A histidine in a loop of the target, a DUF448 domain-containing protein from Cellulomonadaceae, stood out in an arginine-rich site: both chains of the starting antibody Fv hydrogen-bonded to it. All structures and outcomes here were predictions, with no measurements behind them.

Target: MSTHVPIRSCVGCRTKDRRSALVRLVIDHRSDDHPVVTVDRSACAPGRGVWVHEHPRCLDRALTTRAFPRGLRTTRAVDLSQVTEWLHTIRR

Starting Fv: VH: EVQLVESGGGLMRPGGSLKLSCAASGFTFSDYGMSWVRQTPEKRLEWVAYINLDGDDKYYADTEKGRFTISRDNAKNTLYLQLSSLKIEDTAMYYCVRPLGHFPGLAYWGQGTSVTVSS VL: DIKMTQSPSSMYASLGERVTFTCKASQDISSWLSWFQQRPGKSPKTLIYRASTLLDGVPSRFSGSGSGQDYSLTISSLEYEDMGVYFCLQSWSEVGTFGGGTKLELK

Numbering ran sequentially along each chain. That histidine, target His55, met heavy-chain His102 and light-chain Trp32, Ser91 and Trp92. Heavy-chain aspartates paired with target Arg14, Lys16 and Arg61, while heavy-chain Tyr59 and Phe103 lay against target Arg57.

## Round 1

Heavy-chain Tyr59→Ile and Leu100→Val came out ahead in the prediction, and this design became the parent. In CDR-H2, Ile59 kept the contact with target Arg57, while Val100 in CDR-H3 grazed target Asp17. Light-chain Glu94 gained a salt bridge to target Arg57, and heavy-chain Asp57 settled against target Arg61. The smaller isoleucine may have given the arginines room, though neither change was tested alone.

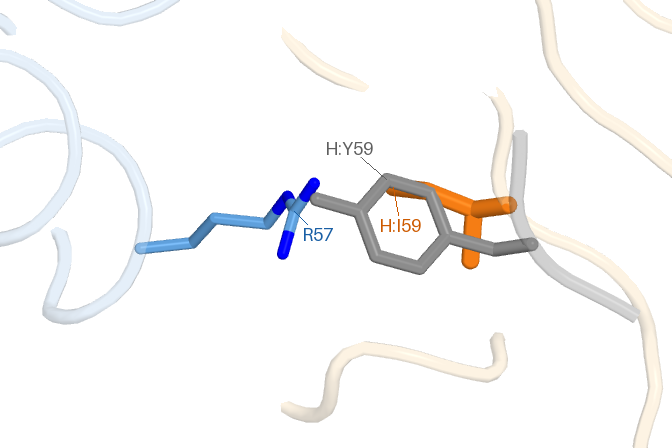
Heavy-chain Tyr59→Ile beside target Arg57, with the old side chain gray, the new one orange and the target blue. Only one of the repeated predictions is pictured each time, with dashes for its possible hydrogen bonds; the text counts only contacts that most of the models share.

## Round 2

Heavy-chain Asp31→Glu and Gly33→Asp, with light-chain Trp92→Thr, were predicted to be highly damaging. In the parent, Asp31 paired with target Lys16, Gly33 brushed Thr15, and Trp92 covered Pro56 and Ile90. The variant could not be placed reliably. Threonine probably covered less of that nonpolar patch, and the larger CDR-H1 side chains may have added crowding.

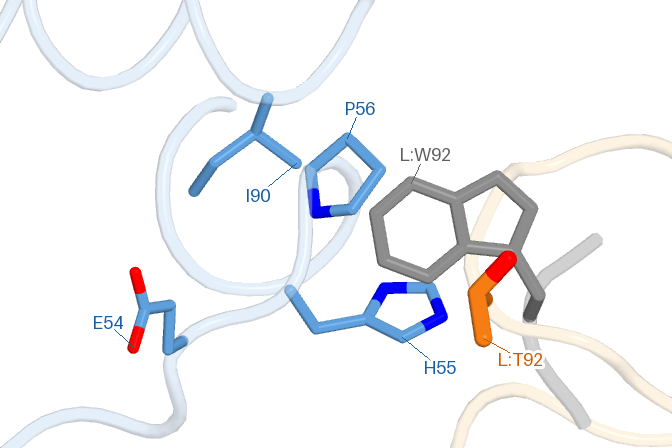
Light-chain Trp92→Thr with target His55, Pro56 and Ile90.

## Round 3

Heavy-chain Asp57→Tyr with light-chain Trp32→Phe and Tyr49→Thr underperformed badly in silico. The changes removed the charge facing target Arg57 and Arg61, the indole that hydrogen-bonded to the Glu54 backbone, and the phenol that reached Asp17. With no dependable model of the complex, any of these losses could have mattered.

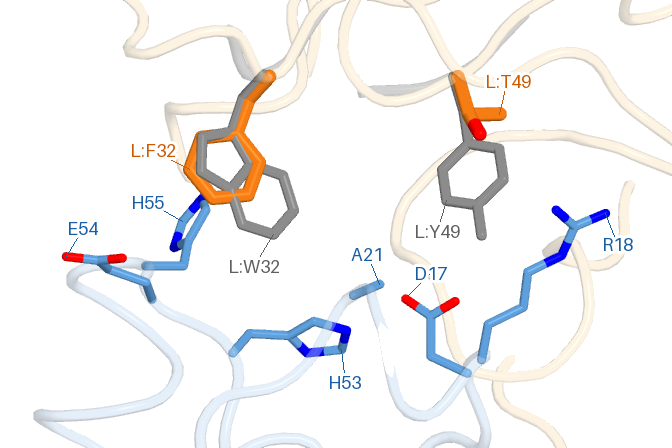
Light-chain Trp32→Phe and Tyr49→Thr, overlaid on the parent's pose, with target Asp17, Glu54 and His55.

## Round 4

Heavy-chain Ile59→Tyr and His102→Ser came out far behind in the prediction. Ile59 had touched target Arg57, and His102 had rested on target Cys13, His55 and Cys58. The variant's binding geometry was uncertain, so the restored tyrosine and the missing imidazole could not be judged separately.

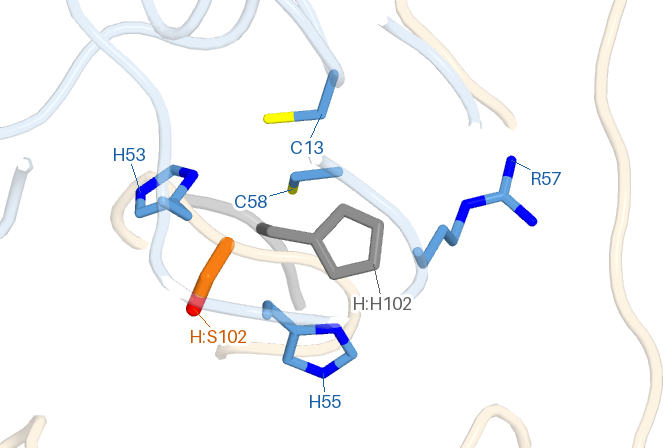
Heavy-chain His102→Ser among target Cys13, His55 and Cys58.

## Round 5

Heavy-chain Asp57→Tyr and light-chain Trp92→Tyr were predicted to be strongly deleterious. No trustworthy arrangement emerged. A neutral tyrosine could not replace the salt bridges to target Arg57 and Arg61, and its ring perhaps covered target Pro56 and Ile90 less fully than tryptophan had.

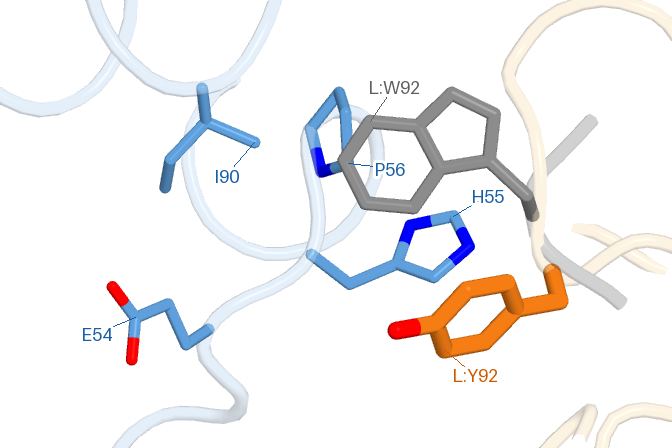
Light-chain Trp92→Tyr beside target His55, Pro56 and Ile90.

## Round 6

With heavy-chain Asp31→Tyr and Asp56→Tyr and light-chain Leu55→Tyr, the design fell far behind in the prediction. The aspartates had paired with target Lys16, Arg14 and Arg61, whereas Leu55 only skimmed target Arg18. Lost charge pairing was a plausible cause, although the new contacts could not be established.

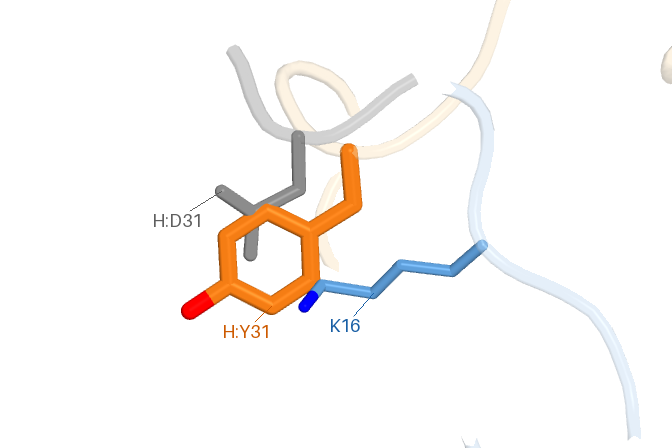
Heavy-chain Asp31→Tyr next to target Lys16.

## Round 7

Heavy-chain Tyr32→Asn and Val100→Leu, with light-chain Arg50→Ser, underperformed in silico. Tyr32 had leaned on target Lys16, and Arg50 had hydrogen-bonded to the backbone of target Ala21. None of the replacements held a lasting contact, and light-chain Tyr49 lost its bond to target Asp17. Asparagine and serine were probably too short to reach.

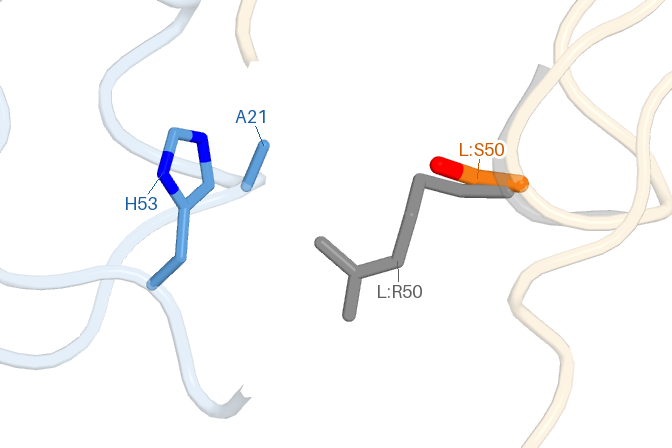
Light-chain Arg50→Ser with target Ala21 and His53.

## Round 8

Light-chain Tyr49→Leu and Leu55→Val were predicted to be deleterious. Lacking a hydroxyl, leucine at framework position 49 gave up the hydrogen bond to target Asp17 and merely brushed Arg18, while Val55 made no consistent contact. Light-chain Arg50 also released target Ala21, suggesting that it and Tyr49 steadied each other.

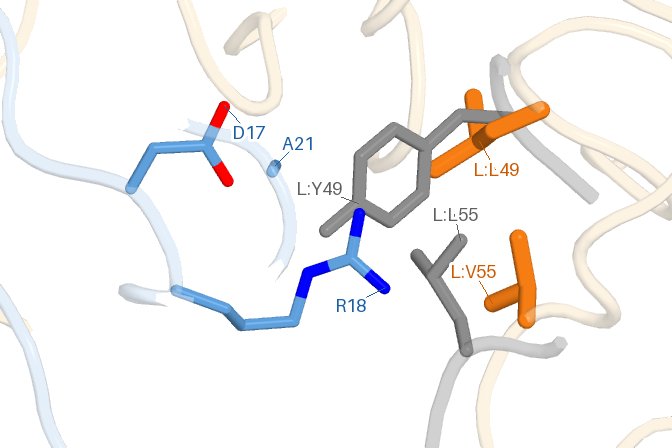
Light-chain Tyr49→Leu and Leu55→Val with target Asp17, Arg18 and Ala21.

## Round 9

Heavy-chain Asp56→Ser and light-chain Leu55→Lys greatly underperformed in silico. Serine removed the charge bridging target Arg14 and Arg61, and lysine put a positive charge where leucine had grazed target Arg18. Both plausibly clashed with the needs of a basic surface, but the model was too uncertain to show it.

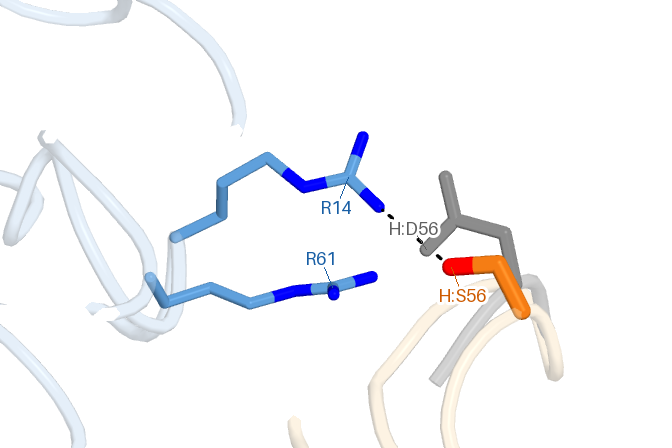
Heavy-chain Asp56→Ser with target Arg14 and Arg61.

## Round 10

Heavy-chain Asp54→His and light-chain Tyr49→Arg were predicted to be severely damaging. Asp54 had formed a salt bridge with target Arg14, and Tyr49 a hydrogen bond with target Asp17. The Fv found no convincing placement, perhaps because it had again become more positive.

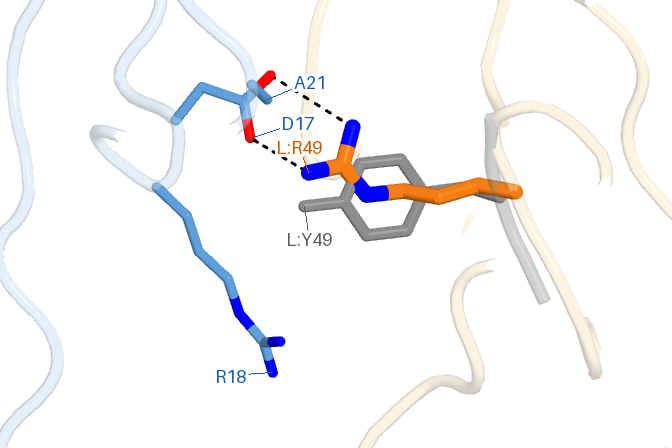
Light-chain Tyr49→Arg near target Asp17, Arg18 and Ala21.

## Round 11

Heavy-chain Asp31→Asn and Ile59→Tyr, with light-chain Trp92→Phe, finished far behind in the prediction. They neutralized the partner of target Lys16, restored bulk beside Arg57, and shrank the ring over Pro56 and Ile90. Without a reliable structure, their separate effects remained unknown.

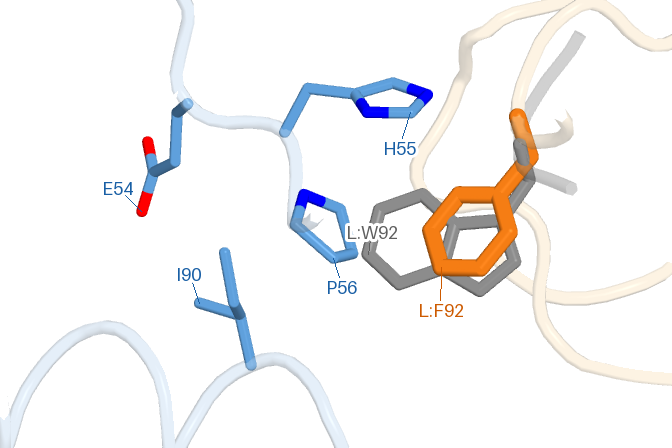
Light-chain Trp92→Phe, superimposed on the parent's pose, with target His55, Pro56 and Ile90.

## Round 12

Heavy-chain Asn52→Ile and Gly101→His, with light-chain Arg50→Tyr, were predicted to be very deleterious. Asn52 had only skirted target Cys13 and Arg14, but Gly101 and Arg50 had hydrogen-bonded to the target backbone at Lys16 and Ala21, respectively. The new contacts were unresolved; a side chain at position 101 may have hindered the close approach that glycine allowed.

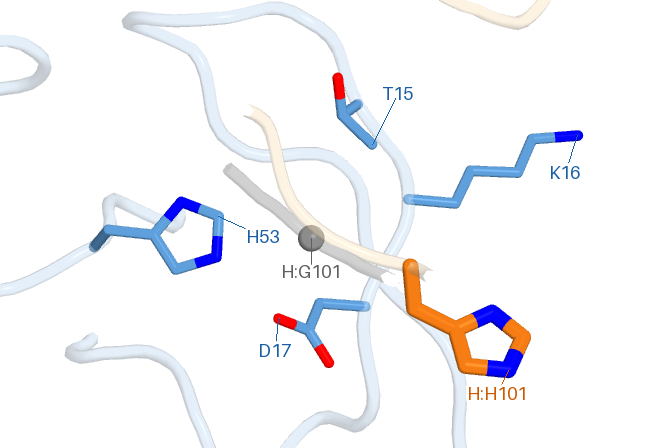
Heavy-chain Gly101→His among target Thr15, Lys16, Asp17 and His53.

## Round 13

Heavy-chain Asp31→Ser, Ile59→Tyr and His102→Ser came out behind in the prediction. Ser31 lost the salt bridge to target Lys16, and Ser102 touched target His53 in place of Cys13, His55 and Cys58. Tyr59 still met target Arg57, but light-chain Glu94 lost its salt bridge there, consistent with isoleucine favoring that pairing. The contacts did not explain why the setback was milder than in round 4.

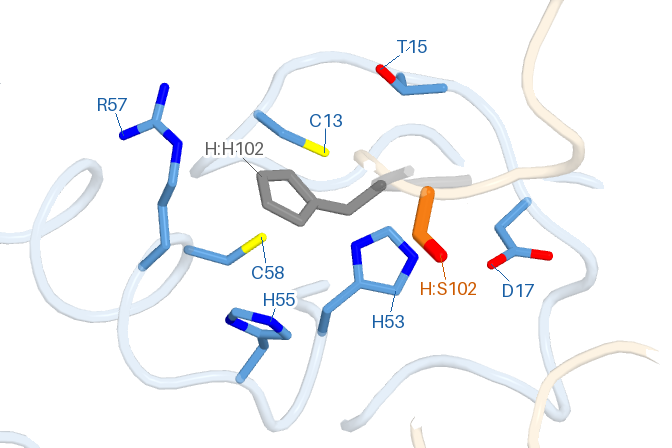
Heavy-chain His102→Ser with target Cys13, His53, His55 and Cys58.

## Round 14

Heavy-chain Leu53→Phe and light-chain Tyr49→Asp underperformed in silico. Asp49 traded the hydrogen bond to target Asp17 for a salt bridge to Arg18. Phe53 stayed against target Arg14, but heavy-chain Asp54 and Asp56 lost their salt bridges to that arginine, which the larger ring may have displaced.

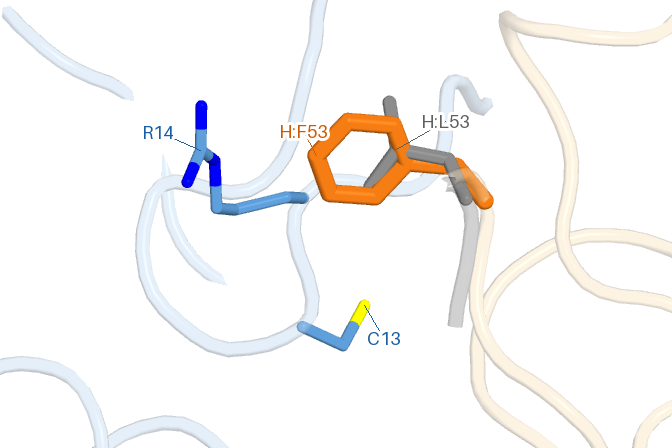
Heavy-chain Leu53→Phe beside target Cys13 and Arg14.

## Round 15

Heavy-chain His102→Ser and Pro104→Ala, with light-chain Thr53→His, far outperformed the parent in silico and were carried forward. The new CDR-L2 histidine kept threonine's contact with target Arg18 and added a hydrogen bond, and light-chain Tyr49 also bonded to that arginine. Ser102 made only glancing contacts and Ala104 no steady ones, yet heavy-chain Phe103 now reached target Cys13 and Cys58.

A smaller neighbor and release from proline's constraint may have let the phenyl ring settle where His102 had been. Ser102 had also appeared in two losing designs, both with Tyr59, so the gain could be assigned only to the combination.

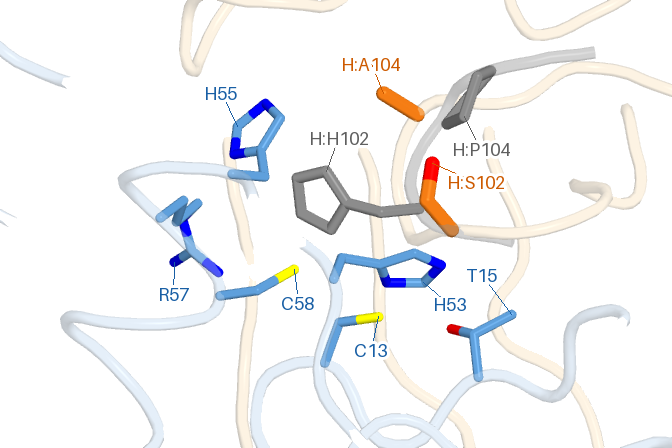
Heavy-chain His102→Ser and Pro104→Ala with target Cys13, His53, His55 and Cys58.

## Round 16

Heavy-chain Asp56→Glu and Gly101→Val, with light-chain Glu94→Trp, were predicted to be damaging to the new parent. Despite keeping its charge, Glu56 scarcely engaged target Arg14 and Arg61. Val101 lost a backbone hydrogen bond to target His53, and heavy-chain Phe103 left the cysteines. Trp94 gained a hydrogen bond to target His55 but surrendered the salt bridge to Arg57, apparently too little return for the combined losses.

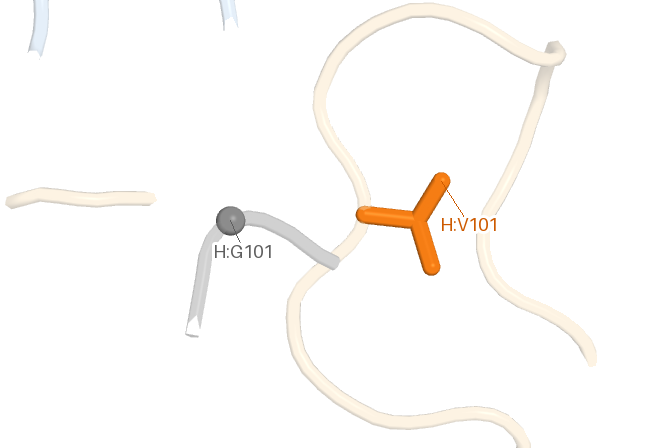
Heavy-chain Gly101→Val, with the parent laid onto the new pose and no target residue near enough to draw.

## Round 17

Heavy-chain Leu53→Val and Asp57→Glu, with light-chain Trp92→Phe, came out far behind in the prediction. Val53 still met target Arg14 and Glu57 retained the salt bridges, but Phe92 stopped packing against target His55 while keeping its backbone bond. The Fv shifted, gaining CDR-H1 contacts with target Thr15 and Lys16 as heavy-chain Phe103 left target Cys58 and light-chain bonds to target Asp17 and Ala21 broke. Even conservative changes seemed able to unsettle the fit.

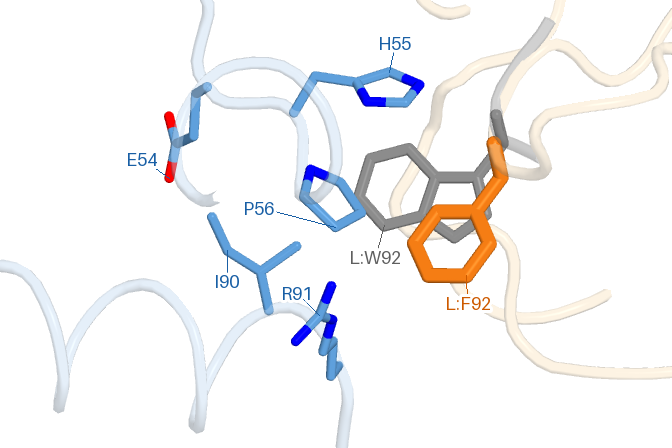
Light-chain Trp92→Phe with target His55, Pro56, Ile90 and Arg91.

## Round 18

Heavy-chain Leu53→Val and Ser102→Phe, with light-chain Trp92→Phe, were predicted to be strongly deleterious. Val53, Phe92 and CDR-H1 behaved much as in round 17. Phe102 covered target Cys13, His55, Arg57 and Cys58, but heavy-chain Phe103 lost Cys13 and His55, and heavy-chain Gly101 lost its bond to target His53. The adjacent phenyl rings probably competed for one surface.

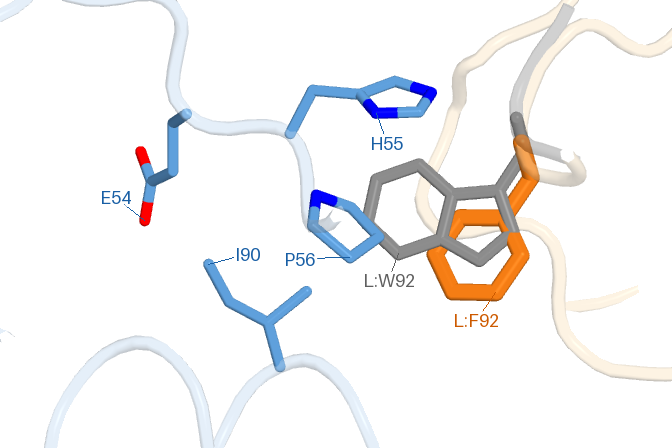
Light-chain Trp92→Phe beside target Glu54, His55, Pro56 and Ile90.

## What the target favored

The best design came from round 15 and carried heavy-chain Tyr59→Ile, Leu100→Val, His102→Ser and Pro104→Ala with light-chain Thr53→His. It came out far ahead of the start in the prediction, and its interface was modelled with moderate confidence.

Final Fv: VH: EVQLVESGGGLMRPGGSLKLSCAASGFTFSDYGMSWVRQTPEKRLEWVAYINLDGDDKIYADTEKGRFTISRDNAKNTLYLQLSSLKIEDTAMYYCVRPVGSFAGLAYWGQGTSVTVSS VL: DIKMTQSPSSMYASLGERVTFTCKASQDISSWLSWFQQRPGKSPKTLIYRASHLLDGVPSRFSGSGSGQDYSLTISSLEYEDMGVYFCLQSWSEVGTFGGGTKLELK

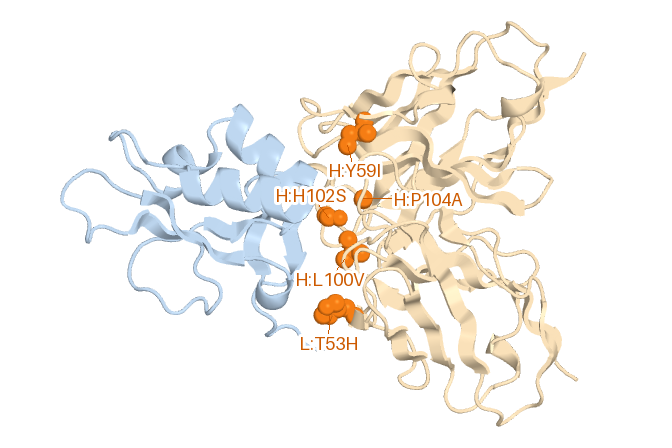
The whole final complex, with the target pale blue, the Fv pale orange and side chains differing from the start as orange spheres.

The predictions favored acids opposite the target's basic residues: heavy-chain Asp31 for Lys16, heavy-chain Asp54, Asp56 and Asp57 across Arg14, Arg57 and Arg61, and light-chain Glu94 for Arg57. Aliphatic heavy-chain Leu53 and Ile59 flanked these pairs. Around target His55, the preference was for light-chain Trp32 and Trp92 and heavy-chain Phe103, the last with small neighbors at positions 101, 102 and 104. Light-chain Tyr49, Arg50 and His53 supplied hydrogen bonds along target Asp17, Arg18 and Ala21.

Because changes always came in groups, advice on single positions remained inference. The predictions disfavored combinations that removed or lengthened the interface acids, replaced the light-chain tryptophans, Tyr49 or Arg50, or crowded heavy-chain Phe103.